Side-chain swaps in a minibinder against a Dokdonia DUF6973 protein

The target is a DUF6973 domain-containing protein from Dokdonia.

Target sequence: MNVWAVVKSMDFKQLWSLFWLSARHPRFVIPTIRGTRKTVAICNKHYGKKQHLNGPENAFRHALWNMLIVHLSVRRGLPLQRSLAWAKRFTDLHEDFSPNAPLERAMDLHNNRVGRDLITSLCGQDEEQLVTQLLEMVPLSRKRTSLKEIQPCDTILVHLE

Starting minibinder: MSEVSEEDKRLIKEWAEQYAEEKAEEGGKGDEEIEVIYLAGKAGLKVAEDPEKALELFMELYFVIKTYPQKEALKKLKKIAERYLS

This is the structural model for those sequences.
């Protein structure tokens, strides 16, 4: 994910929404930028272009993104529950802008939530430990073929490949 | 005359504190993208209670984002934000 390319691809309404959401939440902006940059760097190192497909590598990217936004927000002194709510709101907005099929969207939302759930249980660990923990989940991820198979109580990463 | 709300004044101060904190953590070296975002956020809050000025600011930012490559766009975005903050 290239941050500038994403911003440049957005239409007027999307950028308007992003702009005003961000303006009202200054303490979350820098951790969100840093979390996004770190996610891009880590995923490029481990997976290259595979992170943009519908496989386990994409699942890792979505979960890591949410984990790092929350992790960096908490490190700057923001409360965990507010940081979780922010990460959800911000990444949901991103998914709303994506022209994905319903199953692809459901997969991405699920993996975003798995990342937020995981950081909640791993509170206090450093970035390297968080990445290691999430990497261990990638080979355990499961293929899903329908919306029904993507269950809100599941704690695993899911993919469509 | 449009006024900056007390909540928006608090948020503007928070933007300034967050940027100063980020610069200190990075050894005083600025990050151009973060600086522009910081200035744009403050500019937005300064005009947030005036719908016409808020739309005018955003239309200027949007046009630059869509028109110019990143390096040039960031310079122009900074100038726009600074004008609204003057």
């Amino acid at each position: 994910m290239n941050v500038w390319a994403v911003v440049k691809s957005m239409d007027f309404k999307q950028l308007w929404s992003l702009f005003w959401l961000s303006a009202r939440h200054p303490r979350f902006v820098i951790p969100t930028i840093r979390g996004t940059r770190k996610t891009v760097a880590i995923c490029n190192k481990h997976y290259g272009k595979k992170q943009h497909l519908n496989g386990p590598e994409n699942a890792f990217r979505h979960a890591l993104w949410n984990m790092l936004i929350v992790h960096l927000s908490v490190r700057r002194g923001l409360p965990l529950q507010r940081s979780l709510a922010w990460a959800k709101r911000f990444t949901d907005l991103h998914e709303d802008f994506s022209p994905n099929a319903p199953l692809e969207r459901a997969m991405d939302l699920h993996n975003n939530r798995v990342g937020r759930d995981l950081i909640t249980s791993l509170c206090g660990q450093d970035e390297e430990q968080l990445v290691t923990q999430l990497l261990e989940m990638v080979p355990l991820s499961r293929k899903r073929t329908s919306l029904k198979e993507i269950q809100p109580c599941d704690t695993i990463l899911v993919h469509l490949e | 005359m449009s006024e900056v709300s007390e909540e928006d004044k608090r948020l503007i101060k928070e933007w300034a504190e967050q940027y100063a904190e980020e610069k200190a953590e990075e050894g005083g070296k600025g990050d151009e993208e973060i600086e522009v975002i910081y200035l744009a956020g403050k500019a937005g809050l300064k005009v947030a209670e005036d719908p016409e000025k808020a739309l005018e600011l955003f239309m200027e930012l949007y046009f630059v984002i869509k028109t110019y490559p990143q390096k040039e766009a960031l310079k122009k975005l900074k100038k726009i934000a600074e004008r609204y903050l003057s």

Every structure and outcome here is a prediction model's best guess, presumably sensible but never measured.

1. The first mutant, A48E, ranks worse than the starting design, which serves as the template. Ala48 sits in a binder loop against target Trp20. Glutamate keeps that contact and adds a salt bridge to target Arg24, so the contacts alone look like a gain. Possibly the new ion pair does not repay the cost of stripping water from a carboxylate beside an indole ring.

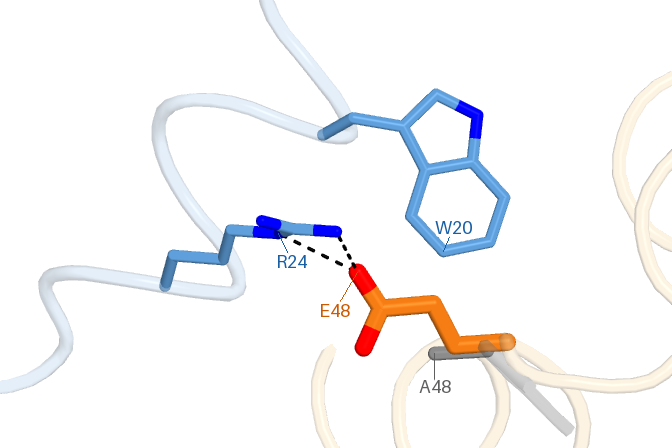
A48E beside target Trp20 and Arg24, with the old side chain in gray, the new one in orange and target residues in blue. The close-ups each come from a single predicted structure, whose polar contacts are dashed; the description keeps to bonds found in a majority of the models.

2. W15V+Q18W+I34W underperforms badly in silico. In the template's helix 1, Trp15 lies against target Ala23, Pro26 and Val29 and hydrogen-bonds to the Ala23 backbone, while Gln18 meets target Arg27 and Arg76. Ile34 in helix 2 covers target Ile30 and Ile33. The mutant cannot be placed reliably on the target, so there are no new contacts to read. Removing one large ring and adding two elsewhere may spoil the fit, but no single swap can be blamed.

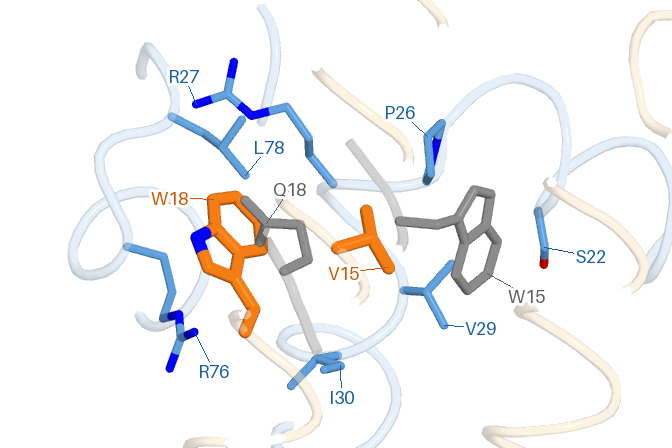
Q18W and W15V, with target residues including Pro26, Arg27, Val29, Ile30 and Arg76.

3. With Y19F+E33K+L61I, the design ranks far worse. Glu33 in binder helix 2 forms a salt bridge with target Arg37, and lysine puts a positive charge beside that arginine instead. Binder position 19 goes from grazing target Ile30 to no lasting contact, position 61 stays on target Phe19, and binder Tyr62 loses touch with target Asp11. Charge repulsion is the natural suspect, although it is not tested alone.

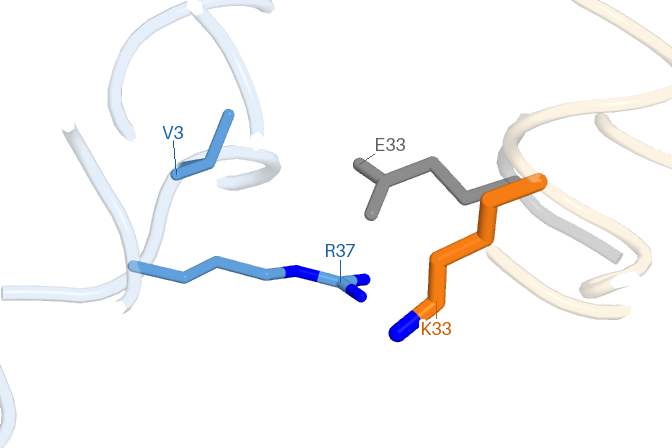
E33K with target Val3 and Arg37.

4. E22Y outperforms the template in silico. Glu22 in binder helix 1 touches target Ile30 and pairs with target Arg34 and Arg76. Tyrosine gives up the salt bridges and rests against Ile30 and Arg34. An aromatic ring can cover both an aliphatic side chain and the long stem of an arginine, which probably suits this spot, especially as neighboring binder glutamates still supply countercharges. This mutant becomes the template.

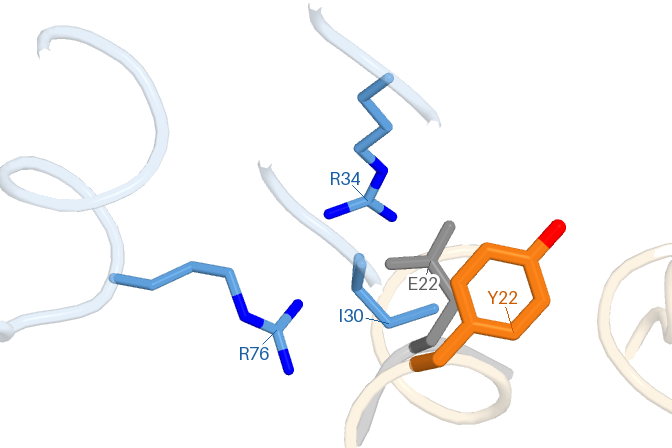
E22Y among target Ile30, Arg34 and Arg76.

5. E14F+Q70M+A73L ranks far worse than the new template. In binder helix 1, Phe14 keeps target Pro26 but loses the glutamate's contact and salt bridge with target Arg27. In helix 4, Met70 and Leu73 stay on target Trp4 and reach Lys8, with Met70 also meeting Ala5. Trp4 now touches binder Glu33, Val36 and Ile37 too, hinting that this end of the interface has shifted. The cause is unresolved, but extra contacts evidently need not mean a better fit.

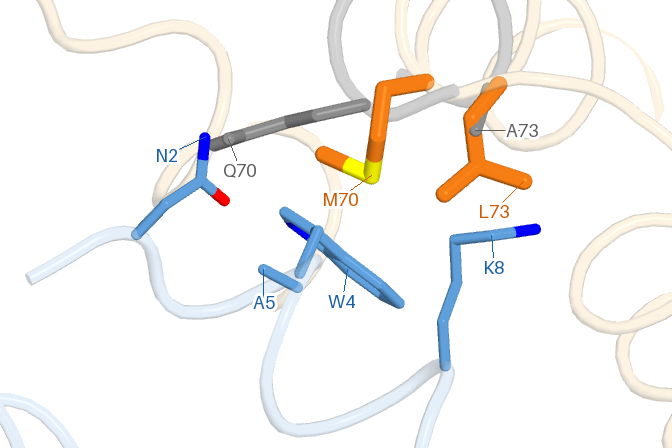
Q70M and A73L near target Asn2, Trp4, Ala5 and Lys8.

6. The mutant E14M+Y22L+E26A underperforms in silico. All three swaps lie in binder helix 1. Met14 still touches target Pro26 and Arg27 but cannot form the salt bridge. Leu22 keeps target Ile30 and lets go of Arg34, while Ala26 loses the glutamate's ion pair with that same arginine. Leaving Arg34 less well covered may contribute, though the swaps cannot be separated here.

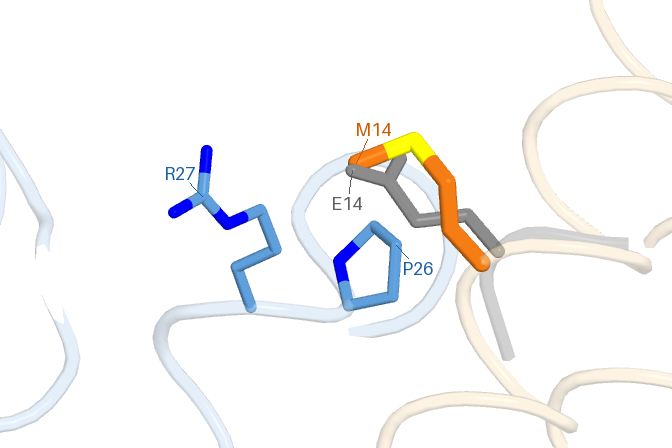
E14M next to target Pro26 and Arg27.

7. I37V ranks about level with the template, which is kept. Both side chains reach from binder helix 2 to target Ile33. Valine is also hydrophobic and beta-branched, and the carbon it lacks appears to matter little for this contact.

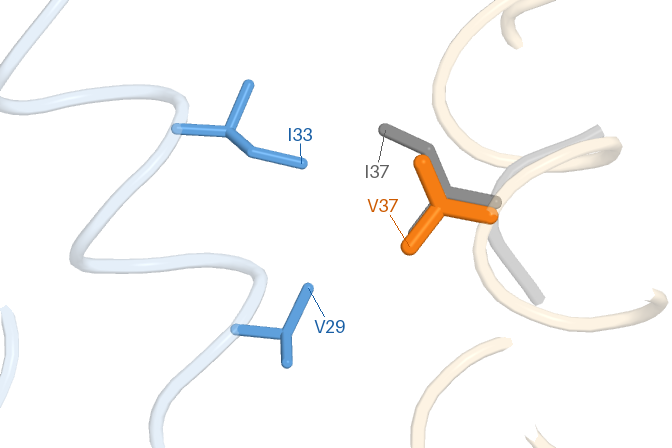
I37V with target Val29 and Ile33.

8. The swap L11T ranks worse. Leu11 in binder helix 1 leans on target Arg24 and Pro26, and threonine touches the same pair, so no lost partner explains the drop. A shorter, more polar side chain may simply cover the proline ring and the arginine's carbon stem less well.

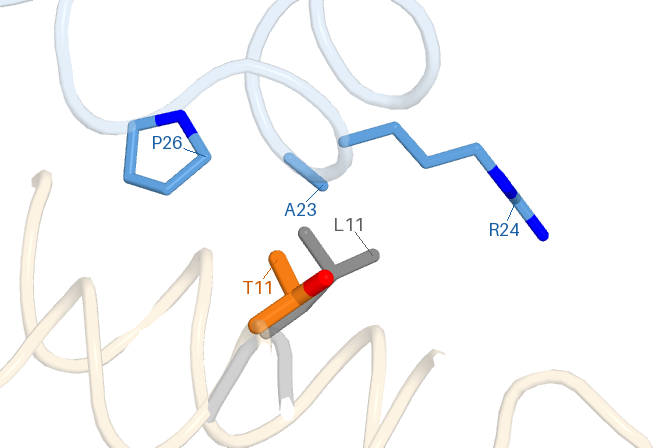
L11T alongside target Ala23, Arg24 and Pro26.

9. E14L makes no real difference in silico and is not carried forward. Leucine at this helix 1 position keeps the contacts with target Pro26 and Arg27 and drops the salt bridge to the latter. That bridge therefore looks dispensable, and its loss alone is unlikely to explain mutants 5 and 6.

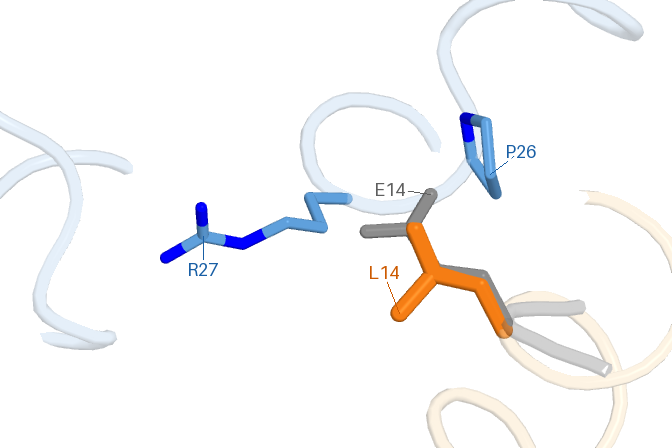
E14L beside target Pro26 and Arg27.

10. D31E+I65N+A73V underperforms by a wide margin in silico. In the template, loop residue Asp31 pairs with target Arg37. Ile65 in helix 3 nestles against target Trp4 and Val7, with a backbone hydrogen bond to Lys8, and Ala73 in helix 4 also meets Trp4. No trustworthy arrangement of the mutant complex emerges. Polar asparagine on a hydrophobic patch is a plausible cause, but either companion swap could share the blame.

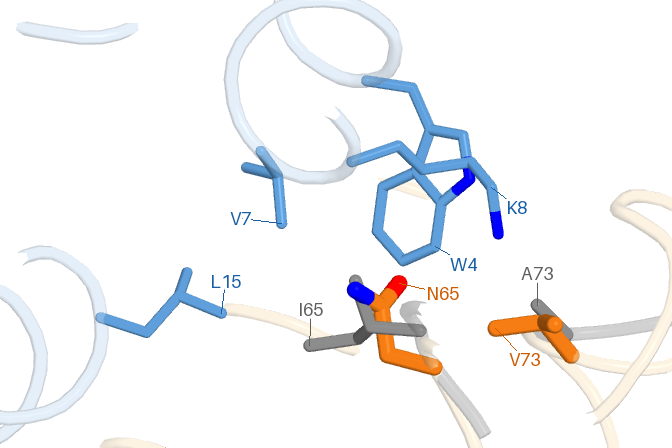
I65N and A73V with target Trp4, Val7, Lys8 and Leu15.

11. Q18S+G41N+F58V ranks better. In binder helix 2, Gly41 hardly reaches target Ala23, whereas asparagine sits against it and hydrogen-bonds to its backbone. In helix 3, Val58 keeps the phenylalanine's target partners, Phe12, Leu15, Trp16 and Phe19. Ser18 in helix 1 only skims the target and gives up the hydrogen bond to Arg76. Elsewhere, binder Leu55 gains target Phe12 and binder Ile65 gains side-on contact with target Lys8, while binder Glu14 and Tyr22 slip off target Arg27 and Arg34, and binder Tyr62 loses its hydrogen bond to the Phe12 backbone. The asparagine may fill a gap and the valine may let helix 3 settle, but the credit belongs to the set, which becomes the template.

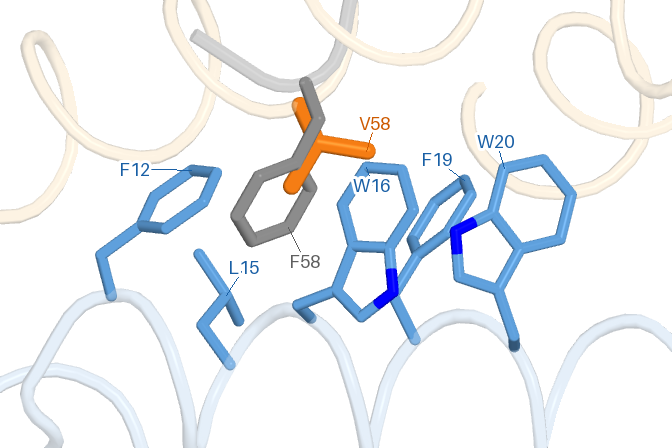
F58V among target Phe12, Leu15, Trp16, Phe19 and Trp20.

12. Against that template, I34L+L45F+Y62F ranks far worse. In binder helix 2, Leu34 keeps target Ile30 and Ile33 but loses Arg37, and Phe45 stays on target Ala23. In helix 3, Phe62 retains target Asp11, Phe12 and Leu15. Binder Glu14 and Tyr22 even regain their arginine contacts. These small changes do not explain so large a drop, though altered branching at 34 or added bulk at 45 might disturb the fit.

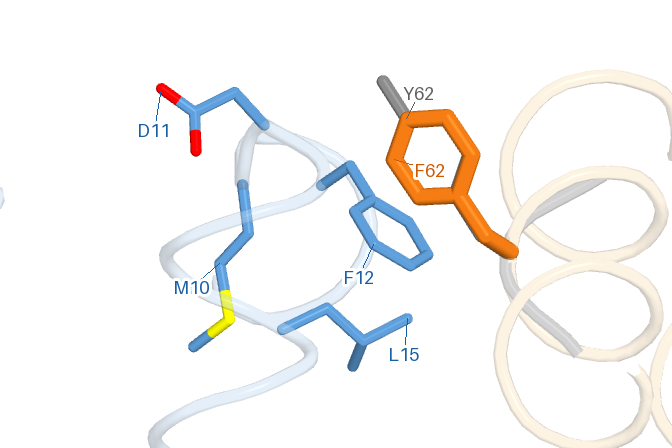
Y62F near target Met10, Asp11, Phe12 and Leu15.

13. E26M performs much like the template in silico and is not adopted. Glu26 in binder helix 1 forms a salt bridge with target Arg34, which methionine only brushes. Meanwhile binder Tyr19 settles onto target Ile30 and binder Tyr22 onto Arg34, perhaps offsetting the loss.

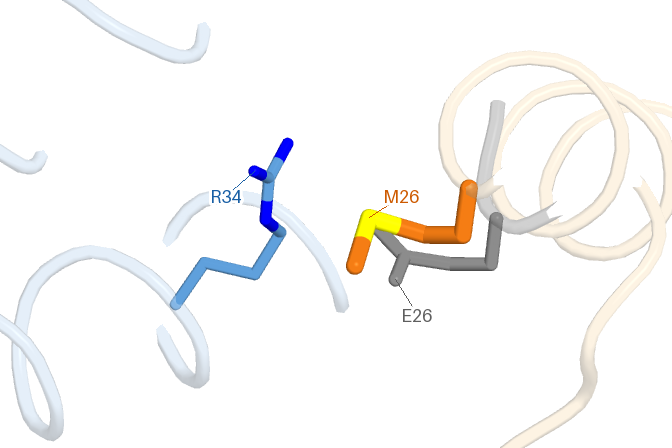
E26M with target Arg34.

14. Y68P leaves the ranking about where it is, so the template stands. The backbone of binder loop residue Tyr68 hydrogen-bonds to target Lys8, while proline makes no persistent contact. Binder Ile65 also lets go of target Lys8 and Leu15, and binder Leu74 picks up target Trp4. This edge of the interface seems able to rearrange at little cost.

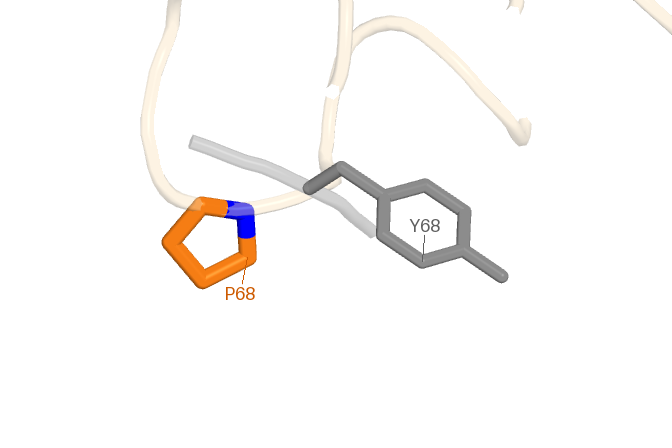
Y68P, with no target residue near enough to be drawn.

15. E25D ties, roughly, with the template and is set aside. From binder helix 1, aspartate keeps the salt bridges to target Arg34 and Arg76 and loses only the glutamate's close packing against Arg76. The extra methylene appears unnecessary, perhaps because the long arginines can adjust.

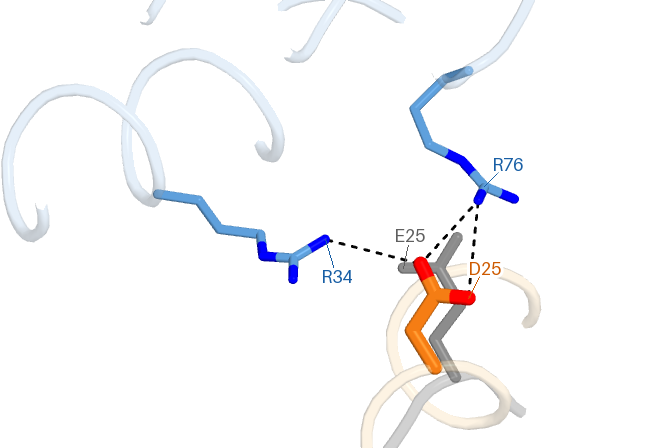
E25D with target Arg34 and Arg76.

16. For Y62Q the ranking is again essentially unchanged, and tyrosine stays. Tyr62 in binder helix 3 lies across target Asp11, Phe12 and Leu15. Glutamine keeps the latter two and hydrogen-bonds to the backbone of the target's Met10 and Asp11 loop. Binder Lys66 gains a backbone hydrogen bond to target Lys8, while binder Ile65 loses target Leu15. Polar bonds to the loop may make up for the missing ring.

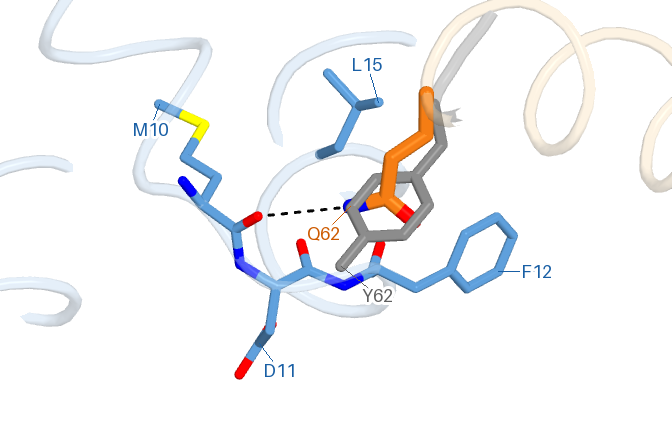
Y62Q beside target Met10, Asp11, Phe12 and Leu15.

17. E21D ranks on a par with the template and does not replace it. Aspartate in binder helix 1 preserves the salt bridge to target Arg76 and also rests against that residue, while binder Tyr22 regains target Arg34. As at position 25, either acid seems to serve.

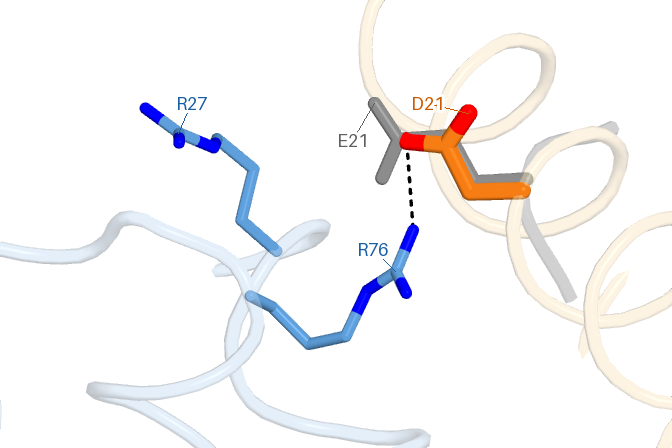
E21D near target Arg27 and Arg76.

The best design overall is mutant 11, carrying Q18S+E22Y+G41N+F58V. It ranks far better than the start, and its interface is predicted with confidence.

Final sequence: MSEVSEEDKRLIKEWAESYAEYKAEEGGKGDEEIEVIYLANKAGLKVAEDPEKALELVMELYFVIKTYPQKEALKKLKKIAERYLS

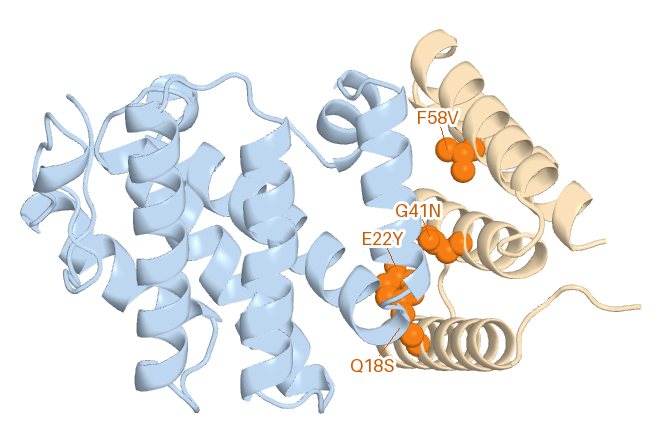
The whole final complex, with the target in pale blue, the binder in pale orange and side chains that differ from the start as orange spheres.

For this target, the predictions favor a closely fitted hydrophobic face with acidic residues along one side. Binder Leu55, Val58, Met59, Leu61 and Tyr62 cover the target's Phe12, Leu15, Trp16 and Phe19 patch, with glutamine tolerated at 62, and binder Ile65, Gln70 and Ala73 surround target Trp4. Around target Ala23 and Pro26, the favored binder has Leu11, Trp15 and Leu45, plus an Asn41 that bonds to the target backbone and arrives together with Ser18 and Val58. Target Ile30 and Ile33 take the binder's Tyr22 ring, Ile34, and either isoleucine or valine at 37. Tyr22 is the only gain traced to a single swap.

Target Arg34, Arg37 and Arg76 face binder acids at 21, 25, 26, 31 and 33. Aspartate does as well as glutamate at 21 or 25, and the charge at 26, like that at 14, can be given up on its own.

The predictions disfavor threonine at binder position 11 and glutamate at 48, beside target Trp20. On the weaker evidence of combined swaps, they also argue against a positive charge facing target Arg37, a polar residue at binder position 65, trimming binder Trp15, replacing binder Ile34, and adding bulk at 45 or 73.